# Binder design against a GCN5-related N-acetyltransferase

The target was a GCN5-related N-acetyltransferase from Bacteroidota, possibly a single domain of it.

Target sequence: MEIKTLEGVDKKSILQAFNHAFSDYFISFKLTEEQLSAKMLADKIDLDLSVGVFDNGKLIAFILHGYDSIDHKKIVYNGGTGVIPEKRGSGLTKQMYRFILPVLVEKGIDTLLLEVITKNIPAIASYKKSGFKIKRELSCYKGYVEISKTTEHIEIKPLQHYNWPLMESFWEVSPTWQNSKNVLTALKDTNISLGAFIENQFVGYLIFNPVSQRIHQIAVNKDHRKKGIASALILRLNEKYGNTLSVINVDKKSKAINAFFNQIGLENHLEQVEMELELNKNHSDQG

Starting minibinder: MIDISDLTPEEYSALYNSLEDKMEFLSKLHEEVDDGETKEKIEYQLDIIEFMIQKLELFYPHSER

Structure prediction before any mutation:
């Protein structure tokens, strides 16, 4: 067996390994090539920073790593780990990390980041043994929304361009990986983006994926809160895409947005933790 | 073979809840078992279930069309 980066590995090989790794559960989950491409784009997967195990040229285990630079920090994100059923219990995940971590350090990666479901206690314990620590607690929501009409005159129209400095001024906390501005800029053409205006002033927005029914971001100008702007955005979305929504990986410290999701009828169905491994703790940082 | 995108909202919820229930059960069983080989098998199943839940999070079905 050979362990190497996924540099130059074709998508069909990755697709076969991905689908094979999960083929023996109760219900088979298969991605199409298009769905895998969309996932790789959304997670910002970099195959040069990803790792696989090959047995006679066949990919049998993998870690797909995303890459981004945020606030002058080089961050790698675990976008998916899999081992084909025939090789389970062989310690391949540990071997892949043993191989790739030195590679990430040599490339100057500062941090390895992942999310893990809070109920998966053994996985959290395993990541802690590897030096990961919990960075933040995350809530996920889904369900049917019930929204009262607003009394304000709020104009909702497509948001054609992202003015991130202005949009970021609406944030309470920084978004998580899949909801980050660099991810959403890359996905702009496949997402639905709506802006909210009062007397021609930009006062709120949302960014929505109609395939997953996911709100990636929804934010309101801090001076215009409690005027029904978030509700007006979702009502406009419901007119075309229905009233089922999901939201993932909302920082639990953001009290206003978590309260809003509960208020509109979404269920807090899943809790995750964002975990972080510092790869370069003694790195001299000018920022 | 079931394509996730073909699930109704009711089927999606039933599958999702079954995976979460299994994860909770296996996490409790893992704590109760002392045999290292059995613990490792449970850990692998938990990794699969975690990945499946994360795949479901990518594809939430539309309400009625």
């Amino acid at each position: 067996m050979e362990i190497k980066t996924l540099e130059g590995v074709d998508k069909k090989s990755i697709l076969q390994a991905f689908n094979h790794a999960f083929s023996d559960y109760f219900i088979s989950f298969k991605l199409t090539e298009e769905q895998l491409s969309a996932k790789m784009l959304a997670d910002k997967i970099d195959l040069d920073l990803s790792v696989g195990v090959f047995d006679n040229g066949k990919l049998i285990a993998f870690i797909l790593h995303g890459y981004d630079s945020i606030d002058h920090k080089k961050i790698v994100y675990n976008g998916g780990t899999g081992v084909i059923p025939e090789k389970r219990g062989s310690g391949l995940t540990k071997q892949m990390y043993r191989f790739i971590l030195p590679v990430l350090v040599e490339k100057g990666i500062d941090t390895l980041l992942l999310e893990v479901i809070t109920k998966n206690i053994p996985a959290i314990a395993s990541y802690k043994k590897s030096g990961f620590k919990i960075k933040r607690e995350l809530s996920c929501y889904k369900g049917y929304v019930e929204i009262s009409k607003t009394t304000e005159h709020i104009e909702i129209k497509p948001l054609q361009h992202y003015n991130w400095p202005l949009m970021e001024s609406f944030w309470e906390v920084s978004p998580t990986w899949q909801n980050s501005k660099n991810v959403l800029t890359a996905l702009k053409d496949t997402n639905i983006s709506l802006g909210a205006f009062i007397e021609n002033q930009f006062v709120g927005y949302l960014i929505f994926n109609p395939v997953s029914q996911r709100i990636h971001q929804i934010a309101v100008n801090k001076d215009h809160r409690k005027k029904g702007i978030a509700s007006a955005l979702i009502l406009r979305l419901n007119e075309k895409y229905g009233n089922t929504l999901s939201v993932i990986n909302v920082d639990k410290k953001s009290k206003a947005i978590n309260a809003f999701f509960n208020q509109i009828g979404l269920e807090n169905h899943l809790e995750q933790v964002e975990m972080e491994l510092e790869l370069n703790k003694n790195h001299s940082d000018q920022g | 073979m079931i394509d996730i995108s073909d699930l109704t909202p009711e089927e999606y919820s039933a599958l999702y809840n079954s995976l979460e229930d299994k994860m909770e059960f296996l996490s409790k069983l893992h704590e109760e078992v002392d045999d290292g080989e059995t613990k490792e098998k449970i850990e692998y199943q938990l990794d699969i279930i975690e990945f499946m839940i994360q795949k479901l999070e990518l594809f939430y079905p539309h309400s009625e069309r």

Every structure and every effect on binding described here was predicted by computation rather than measured.

1. H62F, in the binder's C-terminal loop, was predicted to be tolerated. The histidine had only grazed target Gln213, Tyr241 and Thr244, and the phenylalanine brushed Gln213 alone. Neither ring seemed engaged enough to matter, and the starting design was kept.

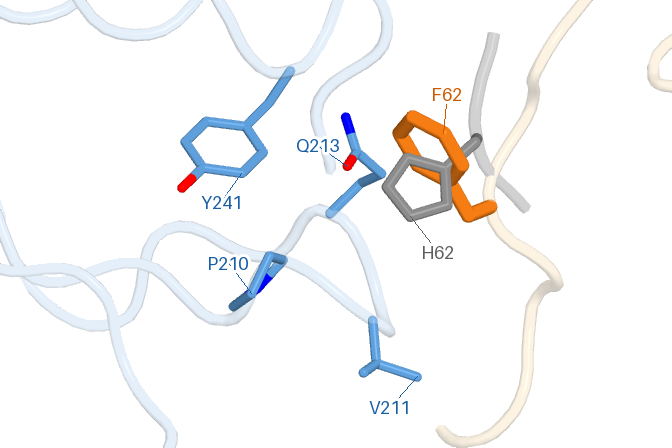
H62F, with the old side chain in gray, the new one in orange, and target Pro210, Val211, Gln213 and Tyr241 in blue. Only one of the repeated predictions is pictured each time, with dashes for its possible hydrogen bonds; the discussion ignores those that don't recur across predictions.

2. Q45E, in helix 2, left predicted binding about the same. A glancing contact with target Tyr25 became a hydrogen bond. A carboxylate is a good acceptor, but the cost of drawing it out of water may have offset the gain. The replacement was not kept.

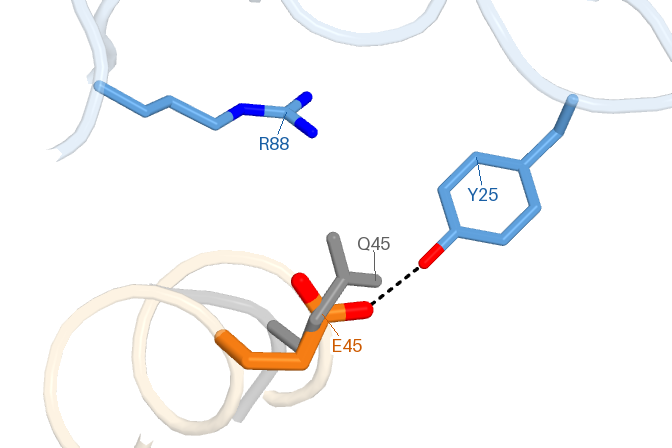
Q45E with target Tyr25 and Arg88.

3. The Y60Q mutant was predicted to bind about as well as the starting design and was set aside. In the binder's C-terminal loop, the tyrosine had rested against target Lys142, Thr244 and Ser246. Glutamine stayed against Ser246 and hydrogen-bonded to it and to the target's Leu245 backbone, so polar contacts apparently compensated for the ring.

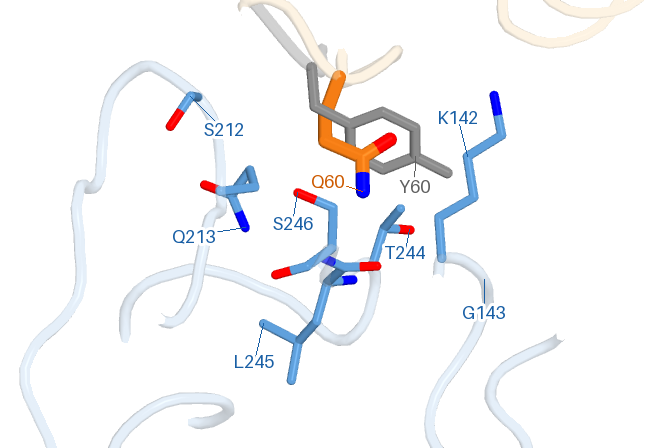
Y60Q with target Lys142, Thr244, Leu245 and Ser246.

4. E24W, in helix 1, was predicted to be damaging and was dropped. The glutamate had formed a salt bridge with target Lys119, whereas the mutant could not be placed reliably on the target. Either the lost charge or the bulk of the indole could have been responsible.

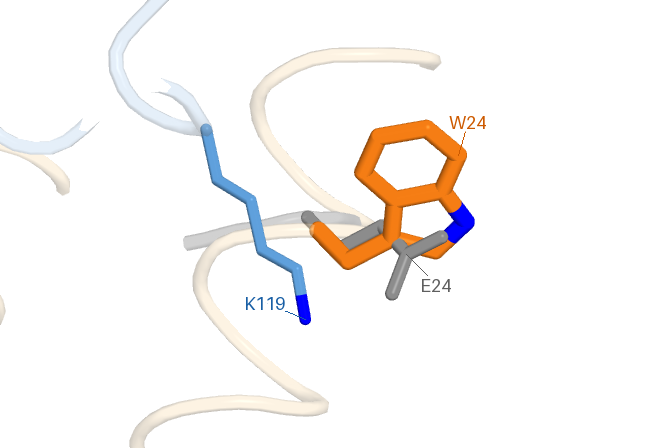
E24W with target Lys119.

5. M23Q, also in helix 1, gave a far poorer predicted binder, so the starting design stood. Methionine had nestled against target Ile117, Lys119 and Asn120, and with glutamine no dependable binding arrangement emerged. The two side chains are similar in size, which suggests that this site needed a nonpolar one.

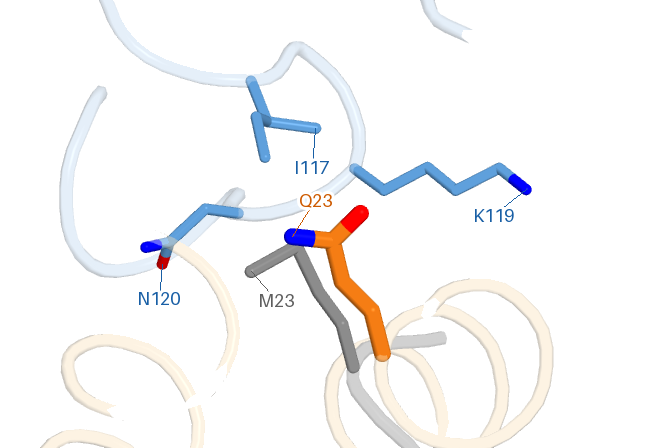
M23Q with target Ile117, Lys119 and Asn120.

6. S63N made no appreciable difference to predicted binding and was not retained. In the C-terminal loop, serine had skimmed target Tyr144 and Thr244, and asparagine skimmed only Thr244, as might be expected for a polar exchange at the rim of an interface.

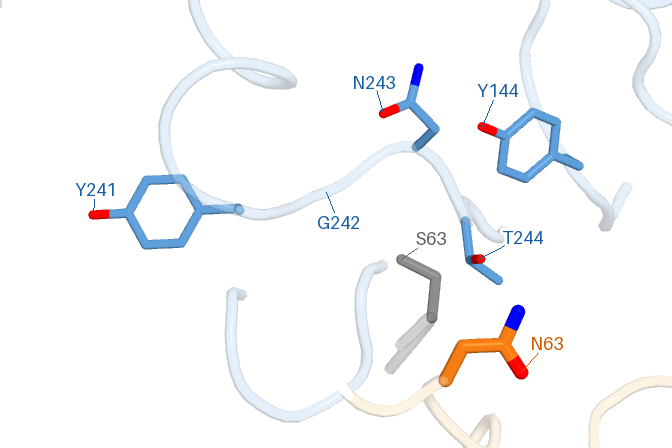
S63N with target Tyr144, Tyr241 and Thr244.

7. The helix 1 double mutant Y12Q/E20D was predicted to bind better and became the best design so far. Binder Tyr12 had made marginal contact with target Lys142, and Gln12 found no lasting partner. Binder Glu20 had only brushed target Lys119, His269 and Leu270, whereas Asp20 lay against Lys119 and formed a salt bridge with it. The binder also shifted: its Tyr16 gained a hydrogen bond to the target's His269 backbone and its Leu58 backbone gained one to target Arg214, while its Tyr60 left target Lys142 and Thr244. This mutant alone could not show which replacement mattered.

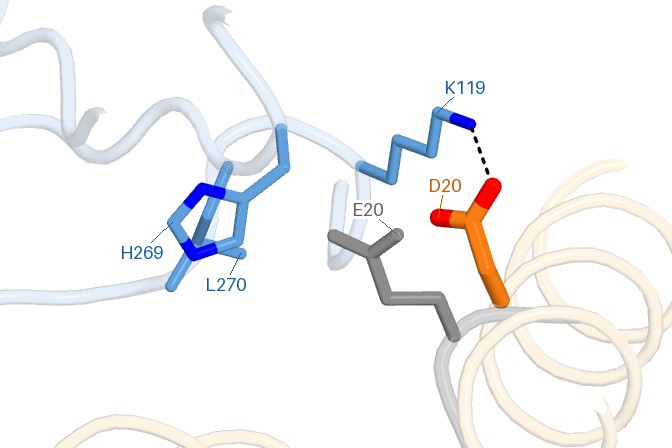
E20D with target Lys119, His269 and Leu270.

8. L58E, at the end of helix 2, was predicted to be tolerated in the Y12Q/E20D design but was not carried forward. Leucine had contacted target Ile248 and hydrogen-bonded through its backbone to target Arg214. Glutamate instead sat near the like charge of target Asp43. That looked unfavorable, but a new contact between binder Phe59 and target Leu31 may have compensated.

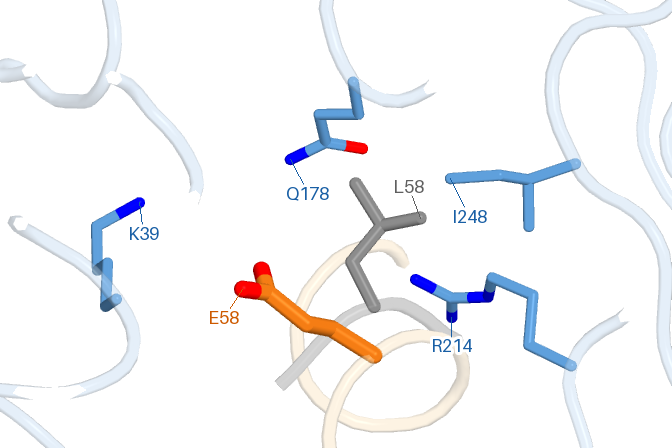
L58E with target Lys39, Gln178, Arg214 and Ile248.

9. With E50I, in helix 2, the binder was predicted to bind worse than the best design so far. Glutamate had fitted against target Val116 and Ile117, hydrogen-bonding to the Ile117 backbone and to Asn120. Isoleucine still touched Ile117 and Asn120, but its side chain could make neither bond. The binder moved, and its Tyr44 lost a hydrogen bond to target Arg88. Despite its nonpolar neighbors, the site appeared to need a hydrogen-bond acceptor.

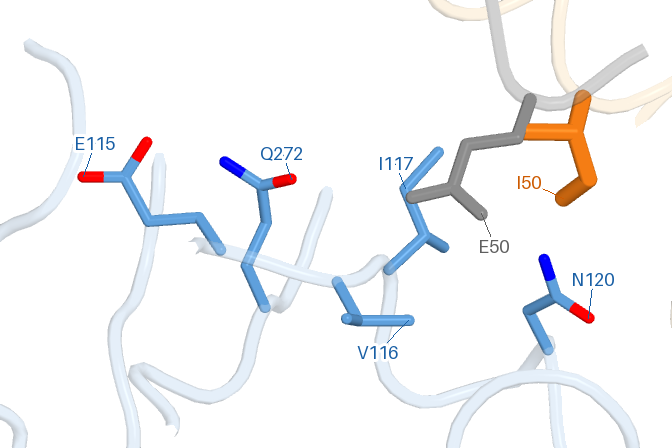
E50I with target Val116, Ile117 and Asn120.

10. D20E, which restored the original glutamate while keeping binder Gln12, was predicted to be damaging. Both acids lay against target Lys119 and formed the salt bridge, so the local contacts did not explain the difference. Elsewhere, binder Tyr44 and Ile48 lost contacts with target Arg88, and the binder's Leu58 backbone lost its bond to target Arg214. This reversal isolated a benefit from Asp20, perhaps because the shorter side chain seated the whole binder more favorably.

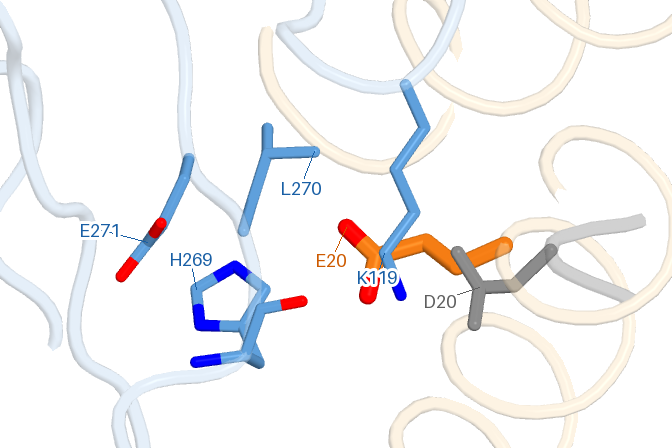
D20E with target Lys119, His269, Leu270 and Glu271.

11. The E50F mutant was predicted to bind far worse and was discarded. Where glutamate had hydrogen-bonded to target Ile117 and Asn120, phenylalanine yielded no trustworthy model of the complex. Like isoleucine, it lacks the acceptor oxygens, and its large ring was probably harder to accommodate as well.

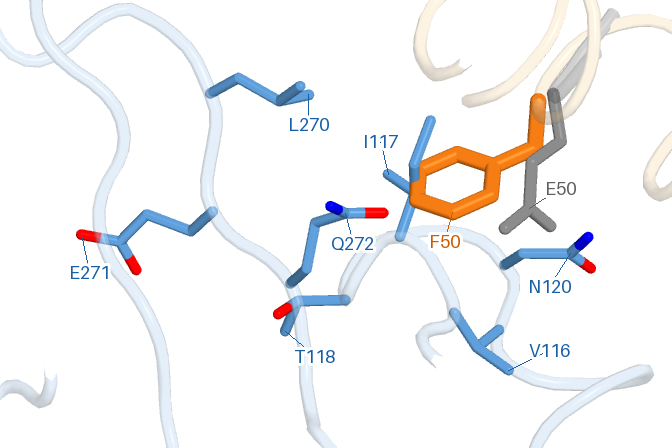
E50F laid onto the earlier design's pose, with target Val116, Ile117, Asn120 and Leu270.

12. I53F, in helix 2, produced a poorer predicted binder, leaving Y12Q/E20D the best design so far. Both side chains contacted target Ile117 and Leu270, but the binder was displaced. Its Glu57 traded a salt bridge with target Lys142 for one with Arg214, and its Leu58 backbone lost the bond to that arginine. This hydrophobic patch seemed to take the larger ring only at the expense of nearby contacts.

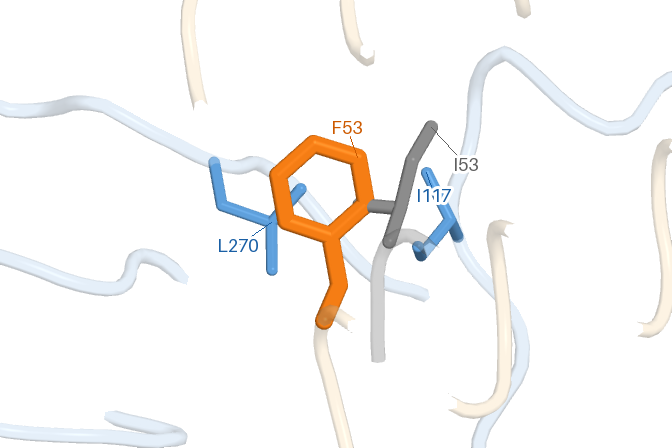
I53F with target Ile117 and Leu270.

13. P61H, in the C-terminal loop, was predicted to be highly advantageous, making Y12Q/E20D/P61H the best design so far. Proline had leaned on target Val211, and histidine leaned on Ser212 instead. Farther away, binder Leu15 gained contact with target Phe29, and binder Tyr44 with target Pro85. Target Arg88 gave up a hydrogen bond to binder Tyr44 and contact with binder Ile48, but gained a salt bridge with binder Asp47. The local change was modest for such a gain, so removing proline's backbone constraint may have let the wider interface settle.

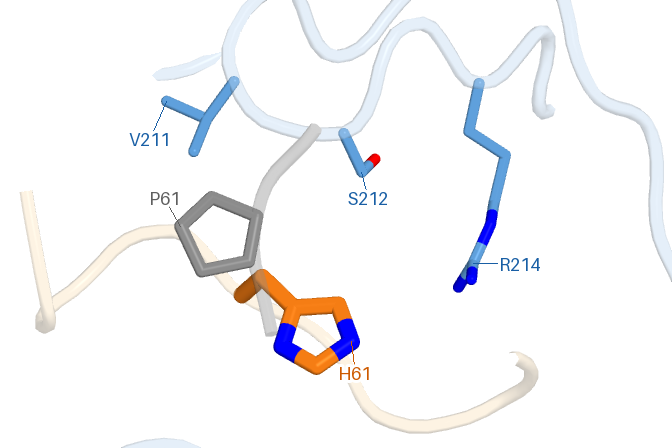
P61H, with the old binder laid onto the new pose, beside target Val211, Ser212 and Arg214.

14. E50Q/H62F was predicted to be severely damaging and was rejected. Binder Gln50 kept the hydrogen bond to target Asn120 but lost the glutamate's contacts with Val116 and Ile117. Binder His62 had lain against target Thr190, whereas Phe62 went to target Leu31 and Gln35. The binder shifted, and its Asp47 lost the salt bridge to target Arg88. Although H62F had been tolerated in the starting design, the loop now sat differently, so neither replacement could be singled out.

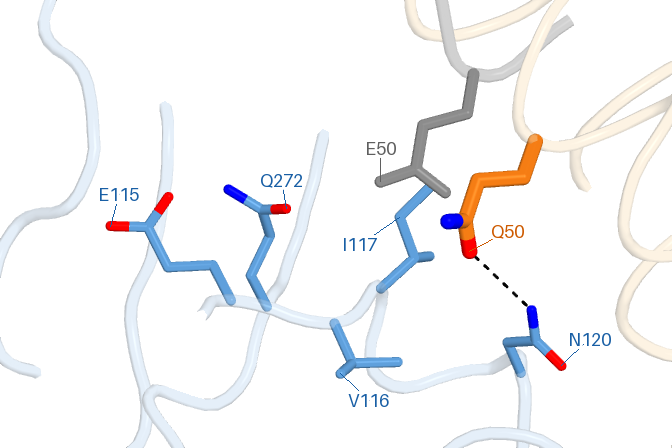
E50Q from the E50Q/H62F mutant, with target Val116, Ile117 and Asn120.

15. E50Q/L58E was a far poorer predicted binder than the best design so far. Here binder Gln50 preserved the glutamate's contacts, hydrogen bonds included. Binder Leu58 had sat against target Ile248 and Leu270, with its backbone bonded to target Gln178 and Arg214, but Glu58 offered only a hydrogen bond to Gln178. The binder moved, and its Asp47 again parted from target Arg88. The local losses pointed toward position 58, though the pair could not establish that.

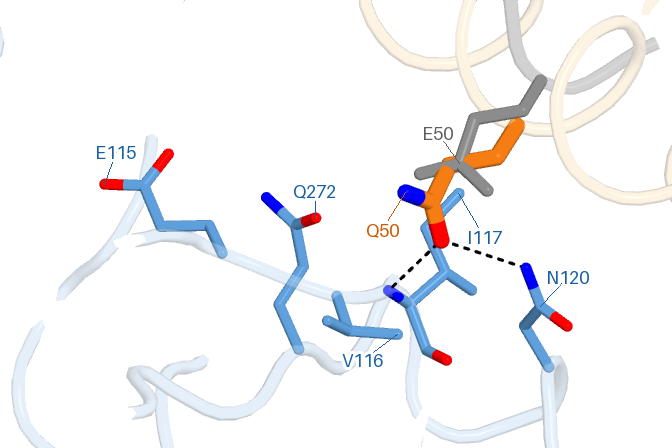
E50Q from the E50Q/L58E mutant, with target Val116, Ile117, Asn120 and Gln272.

16. L58E alone, now in the design carrying His61, was predicted to bind far worse and was not kept. The leucine's hydrophobic contacts and backbone bonds gave way to faint contacts with target Lys39, Gln178, Ser212 and Arg214. As the binder shifted, its Phe59 lost hold of target Lys39 and Arg214, and its Tyr60 left target Ala42. L58E was therefore sufficient for a large predicted loss without E50Q. It had been tolerated before P61H, probably because the leucine was then less extensively engaged.

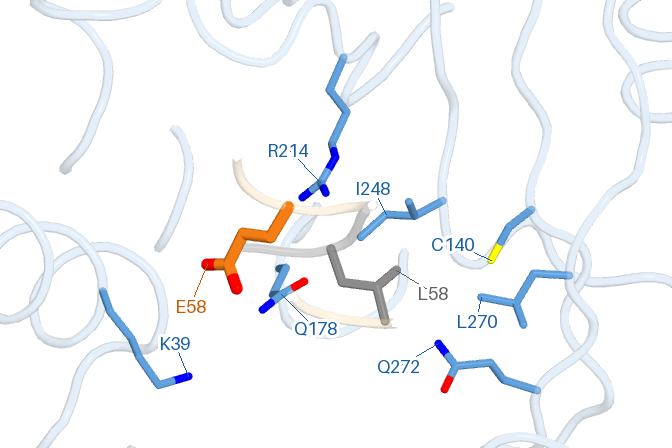
L58E with target Gln178, Arg214, Ile248 and Leu270.

The best design overall was Y12Q/E20D/P61H, which was predicted to bind far better than the starting minibinder and had a confidently modelled interface.

Final sequence: MIDISDLTPEEQSALYNSLDDKMEFLSKLHEEVDDGETKEKIEYQLDIIEFMIQKLELFYHHSER

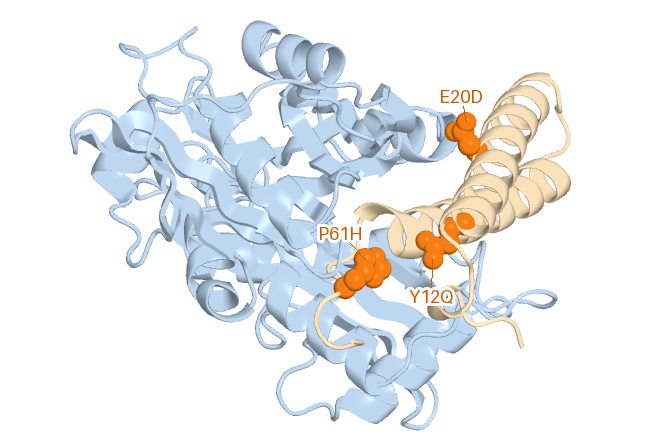
The final complex, with the target in pale blue, the binder in pale orange and the side chains of Y12Q/E20D/P61H as orange spheres.

On binder helix 1, the predictions favored a nonpolar Met23 against target Ile117, Lys119 and Asn120, flanked by acids paired with Lys119: the short Asp20, and Glu24. On helix 2, they favored Glu50 accepting hydrogen bonds from the target's Ile117 backbone and Asn120, with aliphatic Ile53 and Leu58 covering target Ile117, Ile248 and Leu270. In the following loop, histidine was strongly preferred to proline at position 61. The final model also placed binder Phe51, Met52 and Leu56 around target Phe29, although those positions were never varied.

The predictions disfavored glutamate at binder position 20, glutamine at 23, large aromatics at 24 and 53, hydrophobic residues at 50 and, once His61 was present, glutamate at 58. Replacements at 45, 60, 62 and 63 were neutral in the starting design, but as position 58 showed, predicted tolerance may not survive a change nearby.